Designing a nanobody against YdaS

The target is the putative transcriptional regulator YdaS from Escherichia coli: MKKENYSFKQACAVVGGQSAMARLLGVSPPSVNQWIKGVRQLPAERCPAIERATRGEVLCEELRPDIDWSYLRRSACCSQNMSVKQLNDSNKSSFDHT

The starting nanobody, numbered sequentially along its chain, is: QWQLVESGGGLVQAGGSLRLSCTASGFPIDKFKMGWYRQTAGNEREWVAFIFRNGITGYADSVKGRFTISRDNAKNTVYLQMNSLKPEDTAVYYCAAKNYGGGGGFYRLYKYWGQGTPVTVSS

Backbone model:
Amino acid sequence: MKKENYSFKQACAVVGGQSAMARLLGVSPPSVNQWIKGVRQLPAERCPAIERATRGEVLCEELRPDIDWSYLRRSACCSQNMSVKQLNDSNKSSFDHT
Amino acid sequence: QWQLVESGGGLVQAGGSLRLSCTASGFPIDKFKMGWYRQTAGNEREWVAFIFRNGITGYADSVKGRFTISRDNAKNTVYLQMNSLKPEDTAVYYCAAKNYGGGGGFYRLYKYWGQGTPVTVSS
């Protein structure tokens, strides 16, 4: 049995439900349901629009953890290479705790 | 320094209720998306519930209507109220904290897990 895409289900909740997500993405509500249920894999190309729609509450890295998003996120101010466990924050150099 | 400690698990009869608690040390929970996962032996952890920083909640279909996630920022604690428990709810329950985004417009993911609290629901 396919596992649900919990991150996408959460994204749907953030934007107001599955129908709201379908309208935002320009897809049918059955497609949204299939992606939630894991019947079809959520397409990687949809993830940036979903992240934007949630205002960053659900990230591409959560929606498709199998994809190397760090490469795609390279900023205009050079590659700030972020290893999987490297963390940056305005108050600390790193706080990825075990 | 940073820690999540789950409590409130135990043995309960089907139809019963439990309230799980997850207390954070070293960081304020209102800056994190907080959630509950559960795991049975030989399986991956399954998402149960989340509460977003803005207070919006979400639930897995298998628990919707029976479980309620909430938080108390003053106690730095997240709760999972589990009602109408079924034997299939038997699992080790884990609290998780995720922080989305950082200063300066760059995304950073911070993820923390507790050690888990076992729940057994007997028929």

All structures and binding outcomes here are computer predictions, not measurements.

Q: What comes of P28T/K31D/G102R, which alters the starting nanobody's CDR1 and CDR3 loops?

A: The calculation slightly favors this candidate, and it becomes the template, the design that receives further mutations. The model cannot place the starting nanobody reliably, and none of the new side chains holds a contact with the target, so the gain has no visible cause.

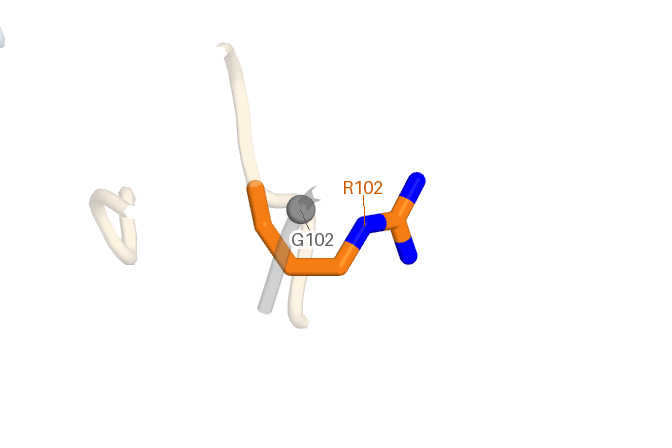
G102R has no target residue near enough to draw; in close-ups, old side chains are gray, new ones orange and target residues blue. In every panel, a dashed line is a polar contact in that particular model; the discussion ignores those that don't recur across predictions.

Q: How does K98V/G103Y/F106Y/R108E, all in CDR3, compare?

A: It is about as likely to bind, by the model, and the template stays. In the template, binder K98 forms a salt bridge with target E62, and binder F106 rests against target R74 and F95. Valine cannot make that bridge, but the candidate's placement is too uncertain to say what replaces it.

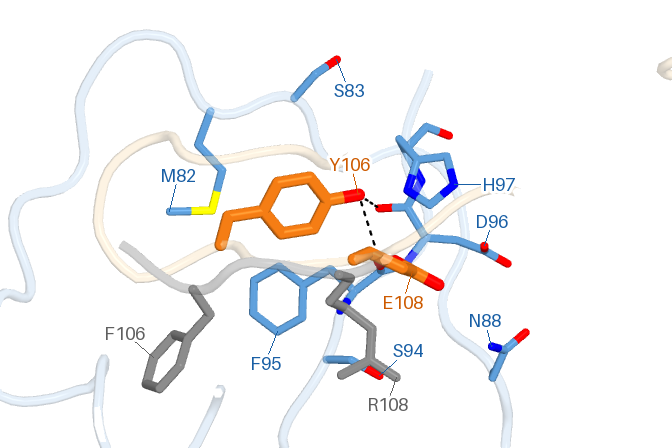
F106Y/R108E, with the old binder overlaid on the new pose, near target M82, S83, N88 and S94 to H97.

Q: What if G105Y alone puts an aromatic ring into CDR3?

A: Predicted binding is essentially unchanged, so the mutation is set aside. Where glycine had no lasting contact, the tyrosine meets target M82 and L87. The nanobody shifts, and its Y107 gains a hydrogen bond to target R73 while its R53 loses a salt bridge to target E57. The gains and losses may cancel.

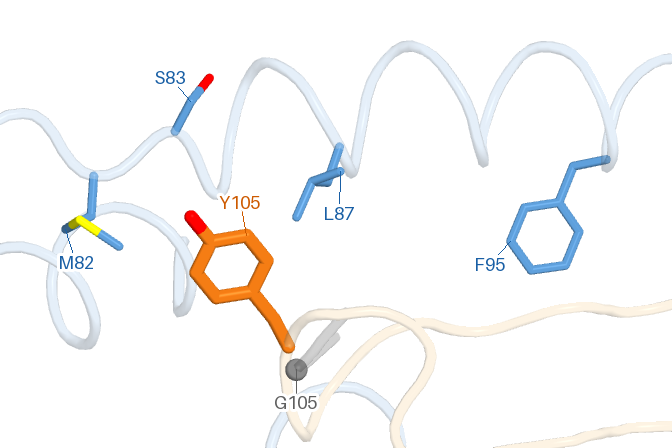
G105Y beside target M82, S83, L87 and F95.

Q: And if a nearby valine comes with it, as G101V/G105Y?

A: This is expected to be a slightly stronger binder, and it becomes the template. Binder Y105 now lies against R73 and R74 on a target helix, where long arginine side chains suit a flat ring, although binder K98 loses its bridge to target E62. Only V101 distinguishes this from the previous candidate. It has no stable contact, so it may act by restricting the glycine-rich loop.

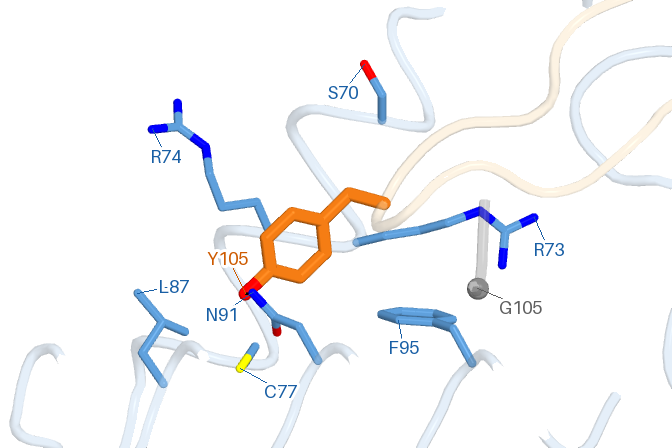
G105Y, with the old binder overlaid on the new pose, among target residues including S70, R73, R74 and C77.

Q: What does replacing another CDR3 glycine, G103R, do?

A: The calculation favors it, and it is carried forward. The pose moves, but neither glycine nor arginine touches the target consistently, so the contacts do not explain the gain.

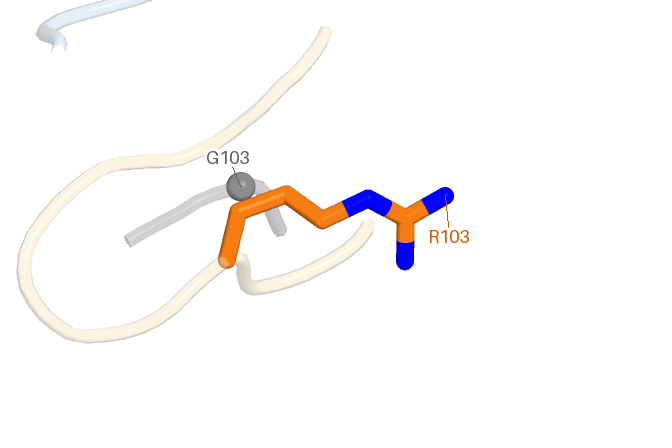
G103R, with no target residue close enough to show.

Q: How do acidic residues in CDR2 and CDR3, G58D/R108E, fare?

A: By the model this candidate is less likely to bind, and it is dropped. Binder D58 makes a new salt bridge with target K9, but binder D61 loses its own bridge to that lysine. Binder position 108 moves from target H97 to L87, and binder K33 trades a hydrogen bond with target Q10 for one with the backbone of target E57. A new charge pair may simply displace an old one, though neither mutation can be blamed alone.

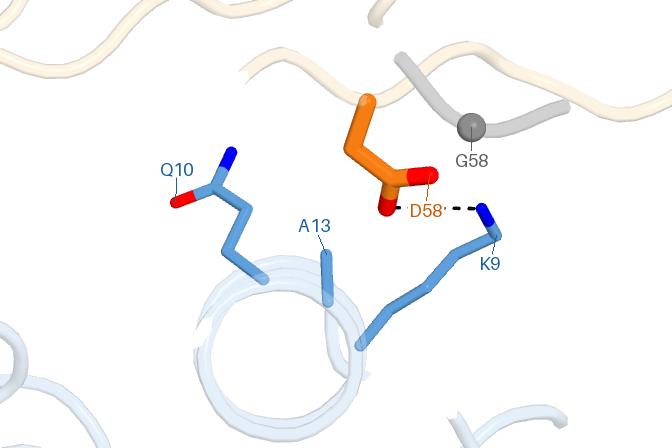
G58D beside target K9, Q10 and A13.

Q: What about a larger ring in CDR3, Y100W?

A: The calculation has no clear preference, and the template keeps tyrosine. Tryptophan retains the contacts with target L59 and E62 and also reaches E61. Meanwhile the pose shifts, and the binder's framework loses salt bridges from E44 to target K3 and from D61 to target K9 and K37, perhaps offsetting the broader packing.

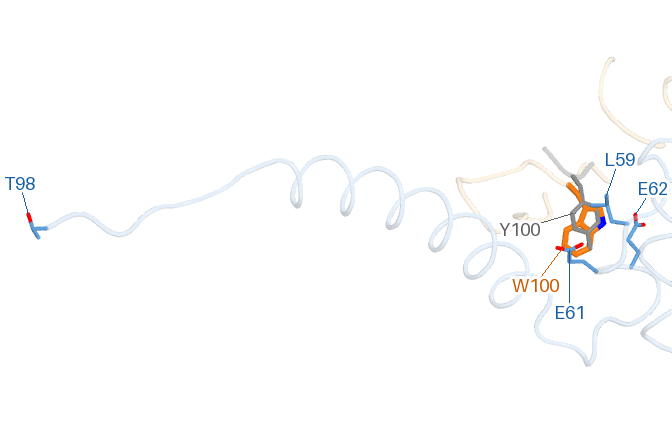
Y100W with target L59, E61, E62 and T98.

Q: Suppose CDR2 is reworked with F52L/N54S/I56T/G58D?

A: The result is predicted to be a stronger binder and becomes the template. Binder L52 keeps target Q10 and E57 but gives up V14 and V58. Binder S54 grazes target E57, and T56 sits on target A13 and V14 as isoleucine did. Binder D58 again takes over target K9 from binder D61, and binder K33 gains a hydrogen bond to the target's E57 backbone. Smaller side chains at 52, 54 and 56 may fit this partly polar surface better, but the credit belongs to the whole set.

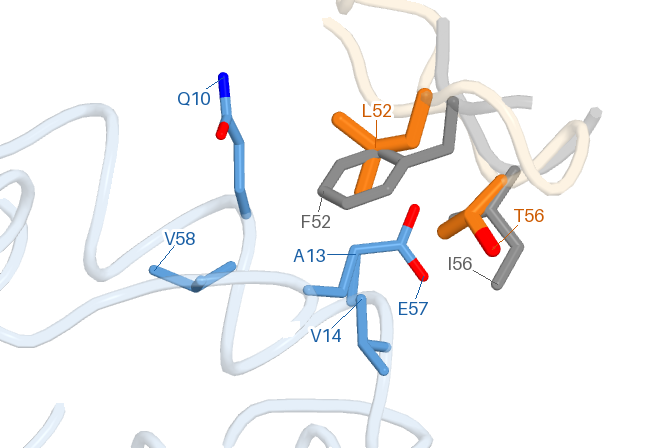
F52L/I56T with target Q10, A13, V14, E57 and V58.

Q: What happens when the tryptophan returns in K98A/Y100W?

A: The model rates binding as more likely, and both CDR3 mutations are kept. Binder K98 by now only brushes target S7, so alanine sacrifices little contact. W100 again adds target E61 to L59 and E62, this time with no losses elsewhere. Either the alanine or the revised CDR2 could explain the difference from the earlier Y100W.

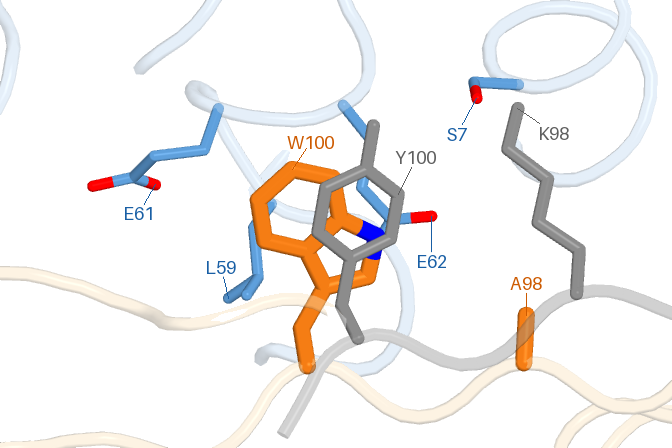
K98A/Y100W with target S7, L59, E61 and E62.

Q: Does F106Y/L109K, further along CDR3, change anything?

A: It is favored by the calculation and joins the template. Binder Y106 leans on target S70 just as phenylalanine did, and position 109 has no regular partner before or after. Both mutations add polarity, which might suit exposed positions, but the contacts offer no explanation.

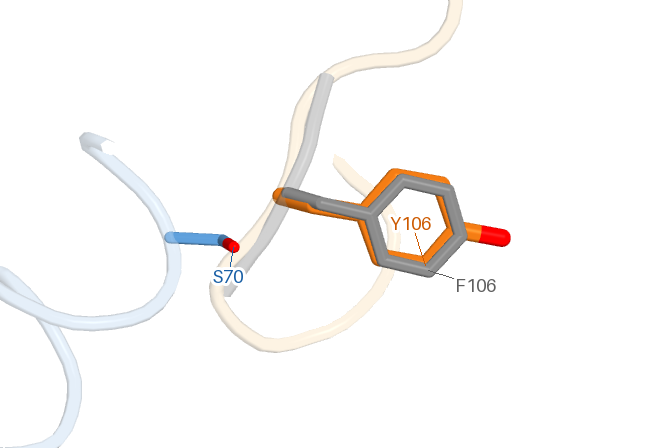
F106Y beside target S70.

Q: What follows from swapping CDR3 rings for flexible chains, Y105M/Y107M?

A: A far weaker binder is predicted, and the template stands. Binder Y105 covers target R73, R74 and C77, whereas methionine keeps only R74 of these and picks up L87. At binder position 107, methionine holds target E61 but loses L59. Flat, rigid rings probably cover these surfaces better, though the two effects cannot be separated.

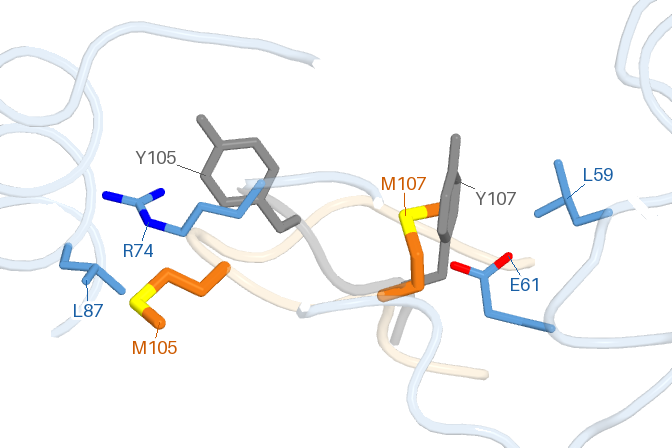
Y105M/Y107M, with the old binder overlaid on the new pose, near target L59, E61, R74 and L87.

Q: How does the single reversal W100Y come out?

A: The calculation disfavors it, so tryptophan stays. Both rings touch target L59 and E62, but with tyrosine, binder F50 loses contact with target K9 and binder D61 loses its bridge to target K37. The larger ring may steady the overall pose in this template, although it brought no advantage in an earlier one.

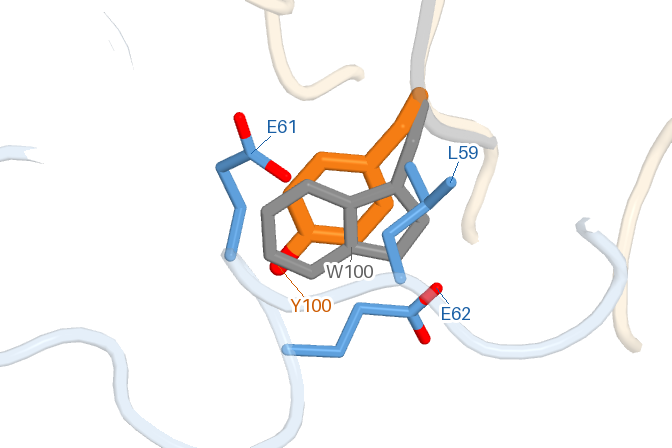
W100Y, with the old binder overlaid on the new pose, beside target L59, E61 and E62.

Q: What of T56Y/W100H/Y105D, spanning CDR2 and CDR3?

A: It is much less likely to bind, by the model, and is discarded. No reliable pose emerges, so only the old contacts offer clues. Tyrosine may crowd target A13 and V14, histidine offers target L59 less nonpolar surface, and aspartate lacks a ring to lay against target R73, R74 and C77. Any of these could contribute.

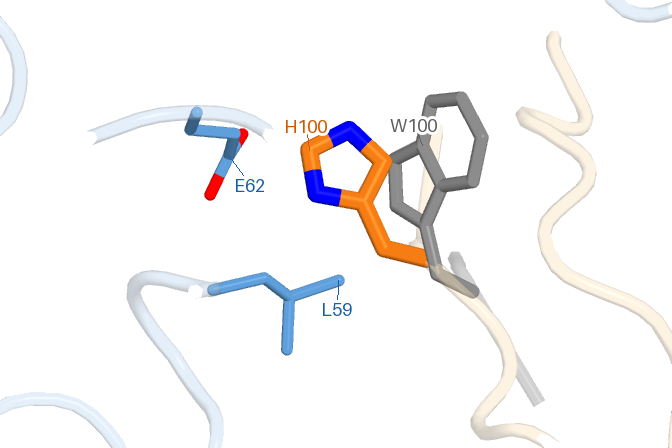
W100H, with the old binder overlaid on the new pose, near target L59 and E62.

Q: Where does the CDR3 combination W100Y/Y105G/R108E land?

A: Weaker binding is expected, and the template is unchanged. Binder Y100 still meets target L59 and E62, along with E61, but G105 only skims target S70, R73 and R74. Position 108 has no persistent contact either way. Since W100Y alone is similarly disfavored, this candidate shows no separate cost for losing Y105.

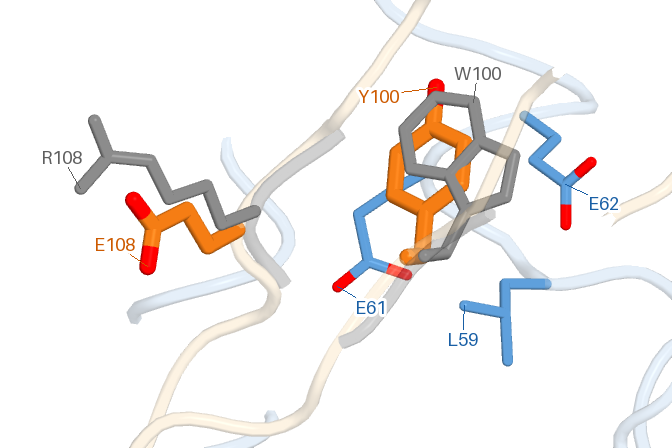
W100Y/R108E with target L59, E61 and E62.

Q: And what if that reversal is paired with a CDR2 mutation, as F50L/W100Y?

A: The calculation strongly disfavors the pair, and it is not kept. Binder F50 spans K9, Q10 and A13 on a target helix, while leucine reaches only Q10. Binder W47 also loses target K9, and binder K33 and L52 lose target Q10. Binder Y100 retains target L59 and E62. The drop exceeds that of W100Y alone, suggesting that the phenyl ring supports this whole patch.

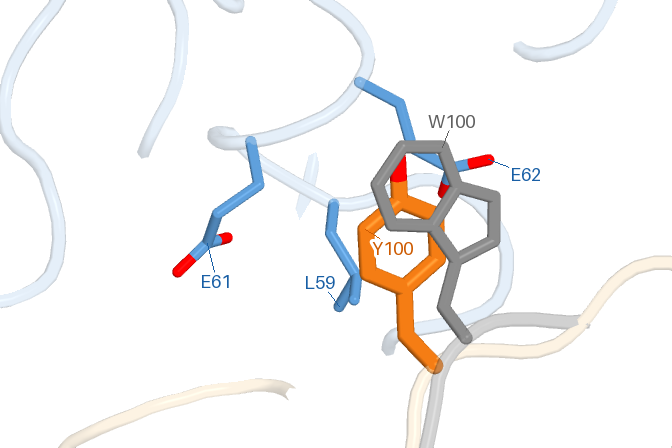
W100Y next to target L59, E61 and E62.

The best design is therefore the template reached with F106Y/L109K. It is predicted to be far more likely to bind than the start, with moderate confidence in its modelled interface. Its sequence is: QWQLVESGGGLVQAGGSLRLSCTASGFTIDDFKMGWYRQTAGNEREWVAFILRSGTTDYADSVKGRFTISRDNAKNTVYLQMNSLKPEDTAVYYCAAANWVRRGYYYRKYKYWGQGTPVTVSS

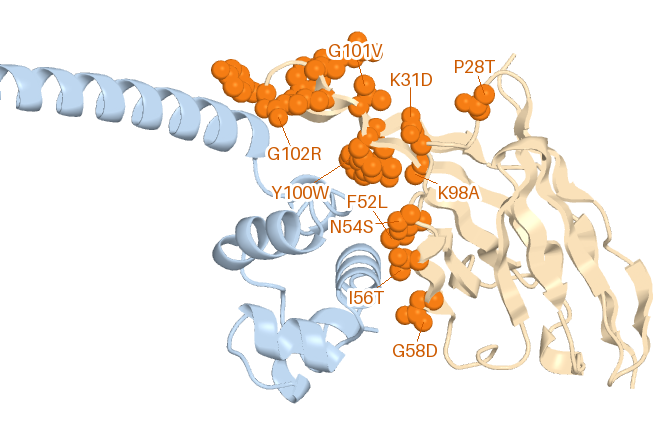
The final complex, with the target pale blue, the binder pale orange and side chains that differ from the start as orange spheres.

Against YdaS, the predictions favor aromatic packing bordered by polar partners. On the target helix carrying Y6, K9, Q10 and A13, that means binder W47 and especially F50, with the compact L52, S54 and T56 alongside, a set that was only introduced together. Binder K33 and S54 supply hydrogen bonds to target E57, and K33 also engages target Q10 and E62. Acidic binder D58 and D61 pair with target K9 and K37.

In CDR3, the predictions favor large rings: W100 and Y107 over target L59 and its neighboring glutamates, and Y105 and Y106 along the target helix from S70 to C77. They argue against leucine at binder position 50, a smaller ring at 100 in the final setting, and methionines at 105 and 107 together. They also caution against judging a mutation by one new contact, since a shifted pose can give up others.